Interviewer: How does a small helical protein grip a surface where greasy side chains lie among lysines, arginines and glutamates? That is the problem posed by this site on FlhF, a flagellar biosynthesis protein from Bacillaceae.

The target is: MGKFSPDNMSQIRKEIGFSPEEIYRKLDEEYGSSSYRVLNKGKKRKWFRKQYIFEFELIQDQKKKDRKTIIDILKESKNERVSSLKNEETLTKIEQIKPETEKVLSSEFSEVWDYLKEQEVDSKWIEHLLETAQKENPKTFEEWKQKVNGVIEQEMTDWAEKNDYQILTLFGPTGVGKTTTLIKIMNRLQKGAKKIGVITTDNFRVGAYEQMKNYSEKLDFPLIQSNIDELKIPVNVFKHQKGMDYILIDTYGRNPKDTEMKEEIEMYLKTVNPESVSLVLAANQKYKDMVKTIRAYDGVSIDHLIITKMDETDSYGFIYNLYKEFNIPISYLTYGQKVPDDIELFTAKNYTKKLWEAFSN

The starting binder, with 75 residues, is: MTKEEILRIFDIIEEMMDRAFKRLLDEIIELLAHPDSSGSDEEFEEELERLERKAEKIDRLEDEINRMRRELRRR

This is the structural model for those sequences.
């Protein structure tokens, strides 16, 4: 790309010594072992000794050329409106630089960066993780991995089931597995010798109540069917007449673009006043759609996120992205369709283990 | 700090600057491949100016780091 320009000629440098080992030592001391590339190794006899001549170039000289090329491209593009043909030529030049730059810069840092990018961690969070981990001075890939995991594990809170709520409500879009997740949570709480009542408000899906009723009979928990705007009575029945330790409320799925959703939820919150509000998201959704869903609940105090369908994705970086963007704890993860099983509490350690699972394969 | 520890810090800064340059290339590719995403011609030109300033900043910082690294190795 300018091979014939005087300014684009490689700066080929020479180093002379009486052994290859001496020449490598000189280059390492002057530039650093990863900062040059030997192009040619010659030798000749001078008087009584072999003399070795290495021709080499500095990696930084090529990087300087690449930076100048990009600056020139940006100046040229600014000074004239670029046609579609010229844009394609320019993109080709840039693409040639990009692959060469990546080759030169491969390292343990780069391998960790690229893997986190493949896992779909947002670049700004990858920067945060690697900058923070660097303070621990990691040298190997495994040390980098361990320090990155340590940052995540320090930042993300493990979920603990506590007796600090009586009413838990699950919100979320259709198809995320909200009903089955509620049953899995109920089953976990019931094993602690707690009395749990369930209220379903999904009167719209065909067979929704029958599904819940079948679970109620199989797993032996009281069930009340209600409309979302009529919850005061069934909540009071479970609270005061039956003395339930927990009341789990299943809502029907709402499209986050539904303009009436926010008003309905605000009315619900005023009427029921739940101590724990969960938003359920499926791991196989697009990240943009997860963000839109969470933002549709602006003004609602969401206490935790539940991530379902973890078995339907191979990239897990979105969980870290959601945590960093919204600062909402993750409470449960689900991995399969078995009810009441296939649910686990979120722990940062189990998450970091999952995050790296695909790397070794 | 020892000489070796300072040189390792420069190696780390170099890696971060190389990543910043890679991100810059991605931003340039996106802008030139999708010019209508910037809106008006004026907004497109402003984005090019922003990327040029970013490229020049990276260039100056890399030159400074390389100079300091060479000086340290010679001492």
């Amino acid at each position: 790309m300018g091979k014939f320009s005087p300014d684009n000629m490689s700066q080929i440098r020479k180093e002379i010594g009486f052994s290859p080992e001496e020449i490598y030592r000189k280059l390492d001391e002057e530039y650093g072992s990863s900062s040059y590339r030997v192009l040619n190794k010659g030798k000749k006899r001078k008087w009584f000794r072999k003399q070795y001549i290495f021709e080499f170039e500095l990696i930084q000289d090529q990087k300087k050329k690449d930076r100048k090329t990009i600056i020139d491209i940006l100046k040229e593009s600014k000074n004239e409106r670029v046609s579609s043909l010229k844009n394609e030529e320019t993109l080709t030049k840039i693409e040639q630089i990009k692959p060469e730059t990546e080759k030169v810069l491969s390292s343990e840092f780069s391998e960790v960066w690229d893997y986190l990018k493949e896992q779909e961690v947002d670049s700004k969070w990858i920067e945060h993780l690697l900058e923070t981990a660097q303070k621990e001075n990691p040298k190997t890939f495994e040390e980098w991995k361990q320090k990155v995991n340590g940052v995540i594990e320090q930042e993300m809170t493990d979920w603990a089931e506590k007796n600090d709520y009586q009413i838990l409500t699950l919100f979320g879009p259709t198809g995320v597995g909200k009903t089955t997740t509620l049953i899995k949570i109920m089953n976990r709480l019931q094993k602690g010798a707690k009395k749990i009542g369930v209220i379903t408000t999904d009167n719209f899906r065909v067979g929704a109540y029958e599904q819940m009723k079948n679970y109620s009979e199989k797993l032996d928990f009281p069930l009340i069917q209600s409309n979302i705007d009529e919850l005061k009575i069934p909540v009071n029945v479970f609270k005061h007449q039956k003395g339930m330790d927990y009341i789990l409320i299943d809502t029907y799925g709402r499209n986050p673009k539904d303009t009436e959703m926010k008003e309905e939820i605000e009315m619900y919150l005023k009427t029921v006043n739940p101590e724990s509000v969960s938003l359920v998201l499926a791991a196989n959704q697009k990240y943009k759609d997860m963000v839109k869903t969470i933002r549709a609940y602006d003004g609602v105090s969401i206490d935790h996120l539940i991530i379902t369908k973890m078995d339907e994705t191979d990239s897990y970086g979105f969980i870290y992205n959601l945590y960093k963007e919204f600062n909402i704890p993750i409470s449960y993860l689900t991995y399969g369709q078995k009810v009441p099983d296939d649910i686990e509490l979120f722990t940062a350690k189990n998450y970091t283990k999952k995050l790296w699972e695909a790397f070794s394969n | 700090m020892t000489k070796e520890e300072i040189l390792r810090i420069f190696d780390i800064i170099e890696e971060m600057m190389d990543r910043a340059f890679k991100r810059l290339l991605d931003e340039i590719i996106e802008l030139l491949a999708h010019p209508d995403s910037s809106g008006s011609d004026e907004e497109f030109e402003e984005e090019l100016e922003r990327l040029e300033r970013k490229a020049e900043k990276i260039d100056r910082l890399e030159d400074e780091i390389n100079r300091m690294r060479r000086e340290l190795r010679r001492r």

Designer: Every structure and binding outcome here comes from computation, not experiment.

Interviewer: Take I29Y with N66Y. Binder Ile29 touches target Leu91, Ile94 and Lys98, and binder Asn66 hydrogen-bonds to target Gln60. Would you anticipate weaker binding?

Designer: No, better binding is predicted, and both mutations carry forward. Tyr29 packs on target Leu91, Ile94 and Glu95 and hydrogen-bonds to that glutamate, while Tyr66 rests on Gln60. The rings may cover more surface, though neither can be credited alone.

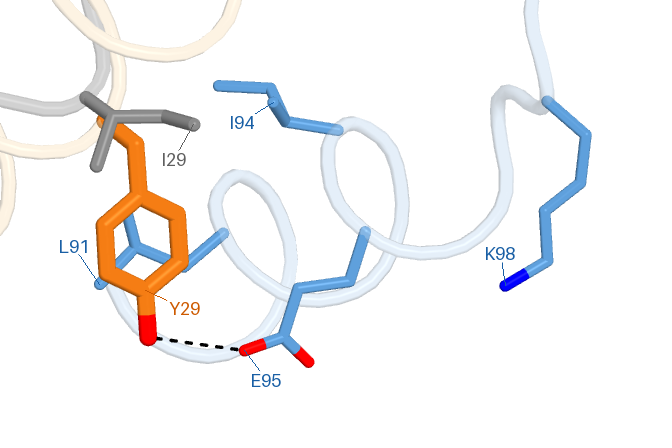
I29Y beside target Leu91, Ile94, Glu95 and Lys98, with the old side chain gray, the new orange and the target's residues blue. These views use one predicted model apiece and draw its polar contacts as dashes; the text goes by what most predictions agree on, which may be fewer bonds.

Interviewer: Ile12 lies on target Ser106 and Phe109; Arg23 touches target Ser123 and Lys124 and pairs with Glu127. Would I12M with R23F hold more firmly?

Designer: About as firmly, by prediction, so neither stays. Met12 moves to target Glu131 and Gln134, and Phe23 to Trp113 and Lys117. New packing may just offset the lost salt bridge.

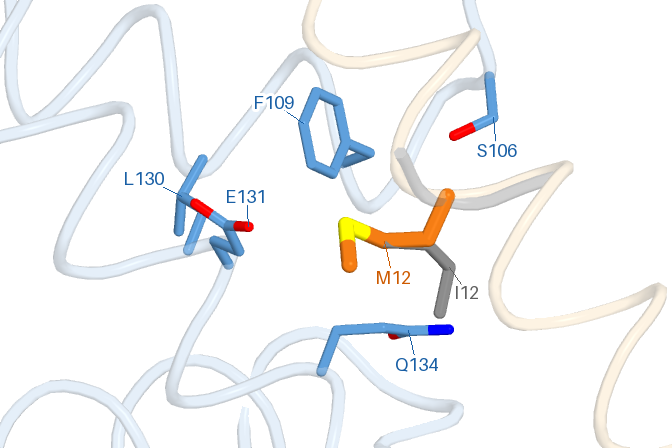
I12M with target Ser106, Phe109, Leu130, Glu131 and Gln134.

Interviewer: Summarise the consequence of K22F, F44W, E45R and L48I. Lys22 touches target Pro99, Phe44 and Glu45 graze target Arg81 and Lys78 respectively, and Leu48 sits on Ser77 and Lys78.

Designer: Enhanced predicted binding, making this the best design so far. Phe22 stays on target Pro99, Trp44 packs on Arg81, and Ile48 adds Leu74. Trp44 and Arg45 also hydrogen-bond to the target backbone at Ser77 and Lys78. A snugger second helix is plausible, but the credit is shared.

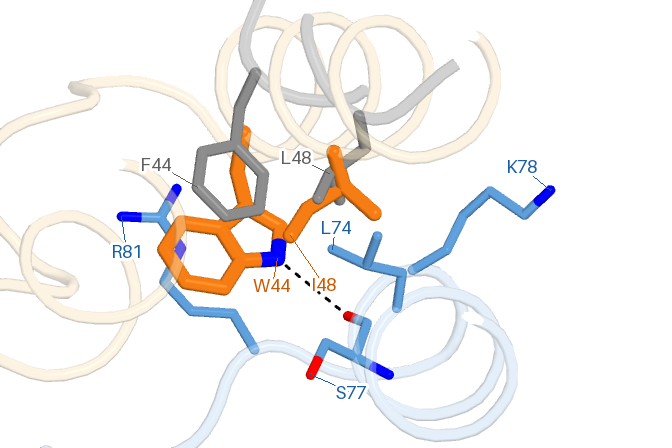
L48I and F44W with target Leu74, Ser77, Lys78 and Arg81.

Interviewer: Arg19 pairs with target Asp114, and Glu62 leans on target Arg67. If we swap in R19W and E62M, does the hold change?

Designer: Not really, in the model, and both are dropped. Trp19 trades the salt bridge for target Phe109 and Trp113, perhaps an even exchange. Met62 still leans on Arg67.

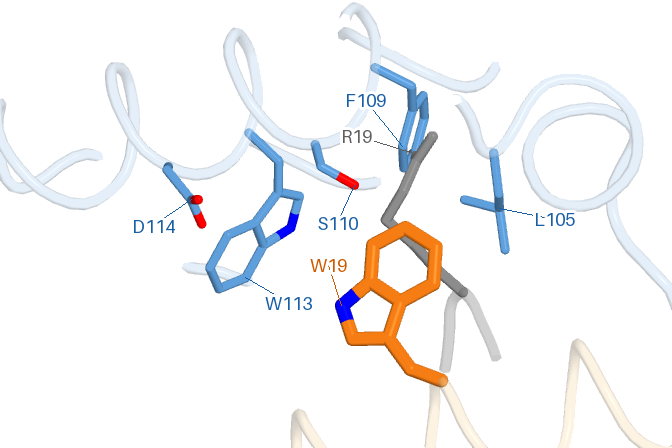
R19W with target Leu105, Phe109, Ser110, Trp113 and Asp114.

Interviewer: Asp11 has no steady partner, and Glu56 touches target Ile71. Should D11S with E56Y bind less well?

Designer: No, comparable binding is expected, so we keep neither. Ser11 is equally unengaged. Tyr56 retains Ile71 and hydrogen-bonds to target Lys75, but binder Glu52 loses that lysine, possibly cancelling the gain.

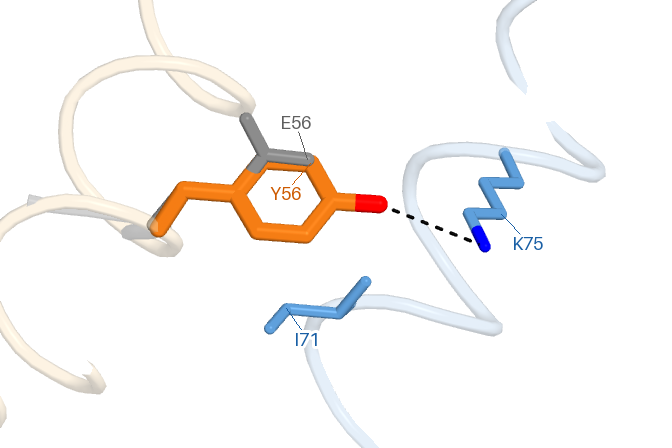
E56Y with target Ile71 and Lys75, the old binder laid onto the new pose.

Interviewer: Glu15 contacts target Phe109 and Ser110, Arg19 target Asp114, and Glu49 target Lys78. Asp59 pairs with target Lys64 and Arg67 and touches Ile71. Would E15D, R19Q, E49I and D59L tighten the grip?

Designer: No, predicted binding is far weaker, and the mutant is discarded. The model cannot place it reliably, so there are no new contacts to read. I suspect D59L, since leucine cannot balance those positive charges, but any of the four could contribute.

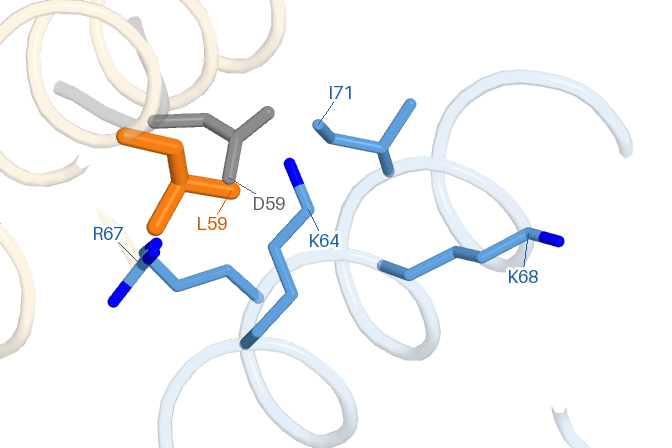
D59L with target Lys64, Arg67, Lys68 and Ile71, the mutant laid onto the earlier design's pose.

Interviewer: Met16 touches target Phe109, Glu127 and Glu131, and Glu49 rests on target Lys78. Sum up M16I with E49R.

Designer: Essentially unaltered predicted binding; neither carries forward. Ile16 has no lasting contact and Arg49 only brushes Lys78, suggesting the old contacts contribute little.

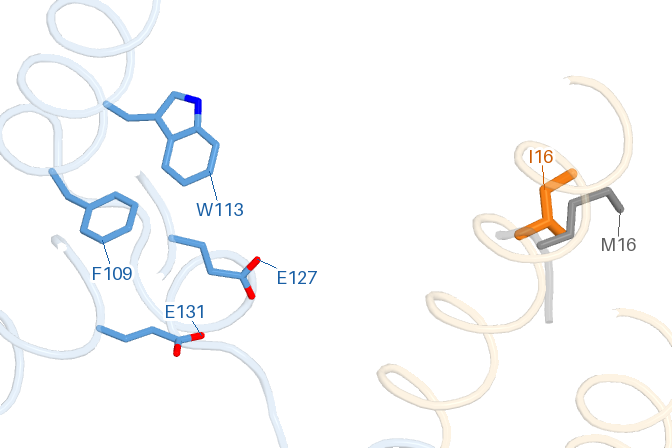
M16I with target Phe109, Trp113, Glu127 and Glu131.

Interviewer: Asp26 forms a salt bridge with target Lys98, and Asp36, in the binder's loop, grazes target Arg81. Do D26Y and D36W alter the hold?

Designer: Yes, the modelled hold is much weaker, so both go. Tyr26 lands on target Ile94 and Trp36 finds no stable partner. The binder shifts, with its Phe21 leaving target Ile70 and its Leu25 leaving Ile97 and Lys98. Removing acids near positive residues, or adding bulk, may dislodge the first helix.

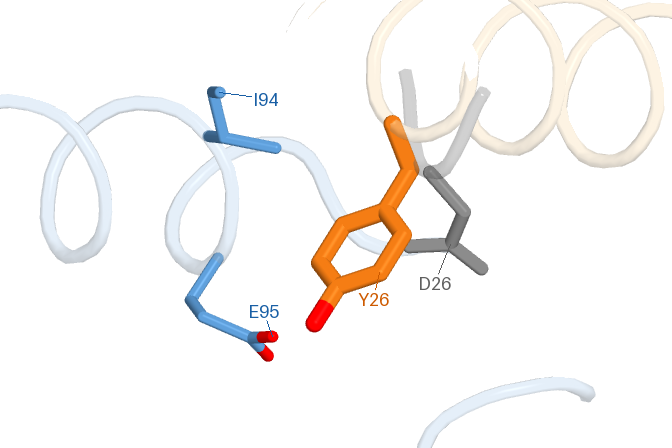
D26Y with target Ile94 and Glu95, the old binder laid onto the new pose.

Interviewer: Arg8 makes no steady contact, and Ser40 in the loop hydrogen-bonds through its backbone to target Arg81. Do you anticipate a loss from R8Y with S40T?

Designer: No, similar binding is anticipated, and neither is kept. Tyr8 just skims target Asn137. Thr40 preserves the bond, probably because it needs only the backbone.

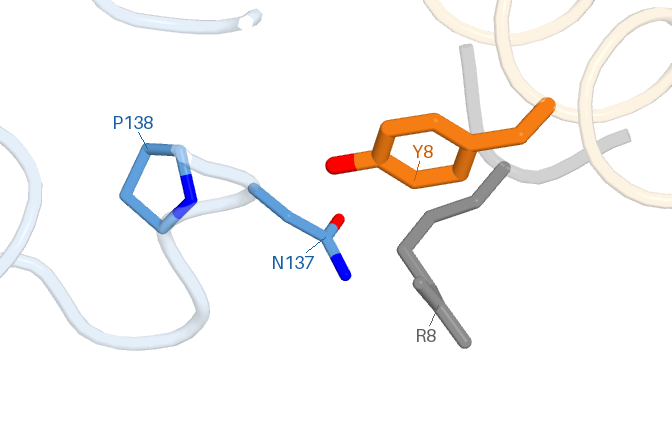
R8Y with target Asn137 and Pro138.

Interviewer: Would R8M with Y29F bind more firmly? Arg8 is unengaged, while Tyr29 covers target Leu91, Ile94 and Glu95 and hydrogen-bonds to the last.

Designer: The prediction is about the same, so Arg8 and Tyr29 remain. Met8 stays clear of the target. Phe29 keeps the packing without the hydrogen bond, which suggests the hydroxyl is dispensable.

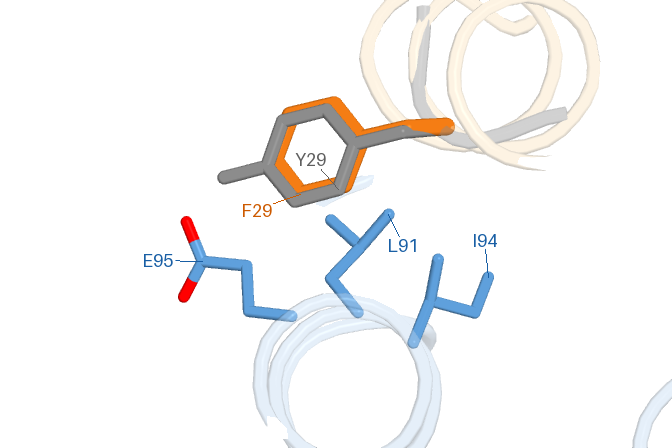
Y29F with target Leu91, Ile94 and Glu95.

Interviewer: Glu15 touches target Phe109 and hydrogen-bonds to Ser110; Leu51 sits on target Leu74. What follows from E15R with L51Y?

Designer: No real change in computed binding, and we leave both behind. Arg15 loses its steady contacts, apparently at little cost. Tyr51 still covers Leu74, so that spot seems to accept a ring.

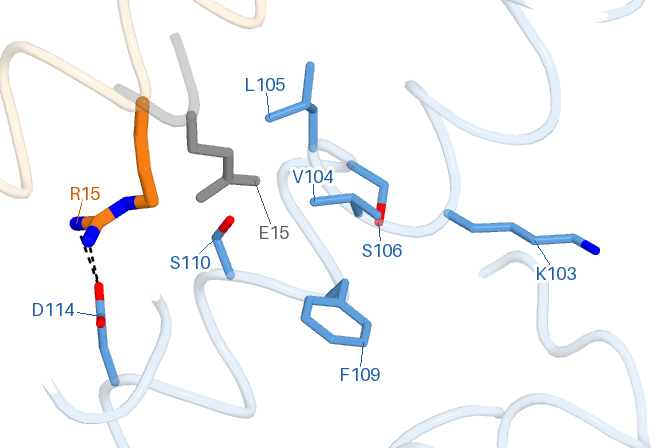
E15R with target Lys103, Val104, Leu105, Ser106, Phe109, Ser110 and Asp114.

Interviewer: Ile12 now touches target Phe109 and Gln134, and Tyr66 target Gln60. Does swapping in I12A and Y66F make a difference?

Designer: Not to predicted binding, so the best design so far stands. Ala12 falls out of contact, while Phe66 reaches target Tyr31 and Leu58 as well as Gln60. The effects may cancel, or both may be small.

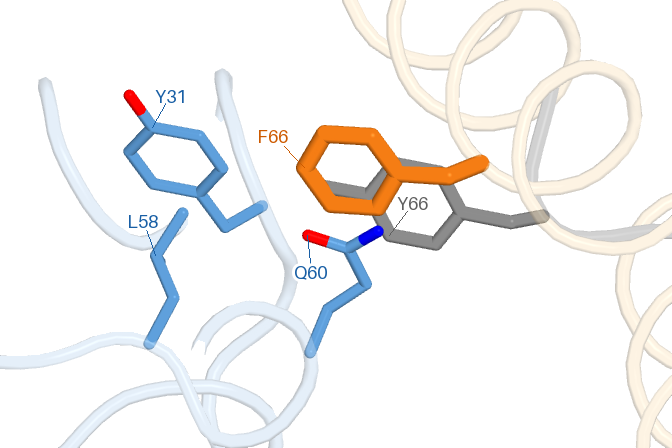
Y66F with target Tyr31, Leu58 and Gln60.

Interviewer: Arg19 pairs with target Asp114, and Arg23 now only brushes target Trp113 and Ser123. Would you expect R19I with R23F to bind less well?

Designer: No, better binding is expected, and both are adopted. Ile19 packs on target Phe109, Gln134 and Trp144. Phe23 nestles among Phe109, Trp113, Ile126, Glu127, Leu130 and Glu131. This largely nonpolar patch probably suits them better than arginines. R23F brought no gain alongside I12M, so its value may depend on neighbours such as Ile19 or Phe22.

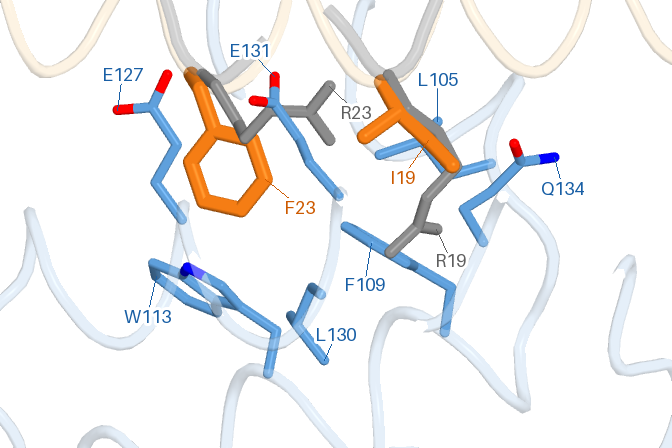
R23F and R19I with target Leu105, Phe109, Trp113, Glu127, Leu130, Glu131 and Gln134, the old binder laid onto the new pose.

Interviewer: With Phe23 in that patch and Leu51 on target Leu74, would F23W and L51N give a firmer hold?

Designer: No, a far weaker one is predicted, and both are rejected. No trustworthy placement emerges. Tryptophan may overfill the patch, or polar asparagine may cover Leu74 poorly where leucine and tyrosine both serve. This mutant cannot separate the two.

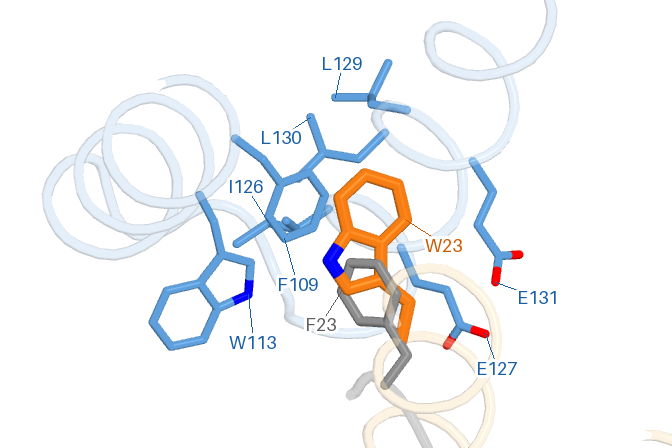
F23W with target Phe109, Trp113, Ile126, Glu127, Leu129, Leu130 and Glu131, the mutant laid onto the earlier design's pose.

Interviewer: Met16 now rests on target Gln134, and Ile28 on target Leu74. Summarise M16G with I28V.

Designer: Enhanced binding in the model, and both stay. Val28 keeps Leu74. Gly16 hardly meets Gln134, but binder Glu15 and the backbone of Ile12 now hydrogen-bond to it. Trimming side chains may let the helix settle closer, though neither mutation is isolated.

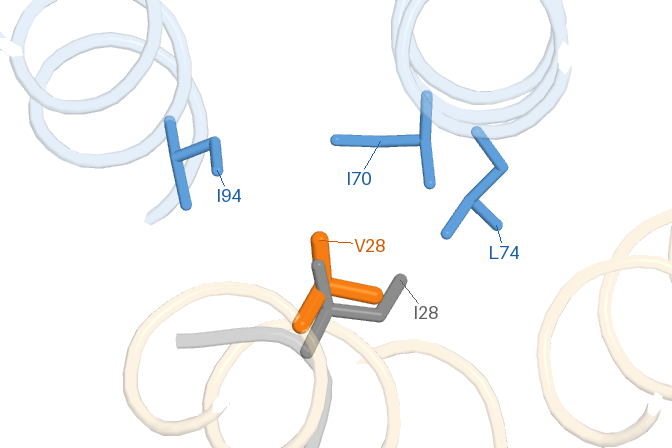
I28V with target Ile70, Leu74 and Ile94.

Interviewer: Where does that leave the design?

Designer: That mutant is the best overall, with a confidently modelled interface and far better predicted binding than the start. It carries M16G, R19I, K22F, R23F, I28V, I29Y, F44W, E45R, L48I and N66Y.

Its sequence is: MTKEEILRIFDIIEEGMDIAFFFLLDEVYELLAHPDSSGSDEEWREEIERLERKAEKIDRLEDEIYRMRRELRRR

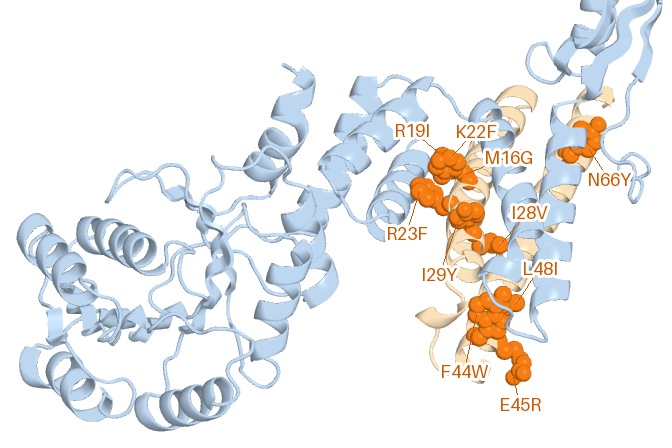
The final complex, with the target pale blue, the binder pale orange and side chains that differ from the start as orange spheres.

Interviewer: What does this target want from a binder?

Designer: The predictions favor nonpolar side chains at binder positions 19, 22 and 23, around target Phe109 and Trp113. They favor Phe21 and Leu25 on target Ile70, a ring at 29 over Leu91 and Ile94, and greasy residues at 28, 48 and 51 against Leu74. Binder Trp44 and the loop backbone hold target Arg81, and a ring at 66 meets Gln60.

Around that packing, they favor keeping acids opposite the target's positive charges: Glu14 and Asp18 for Lys63, Asp26 for Lys98, and Asp59 and Asp63 for Lys64 and Arg67. Positions 8 and 11 look permissive, and 16 can be tiny. Be wary of replacing the acids at 26 or 59 with greasy residues, putting tryptophan at 23 or 36, or placing asparagine at 51. Each appears in a mutant with far weaker predicted binding, though always alongside other mutations.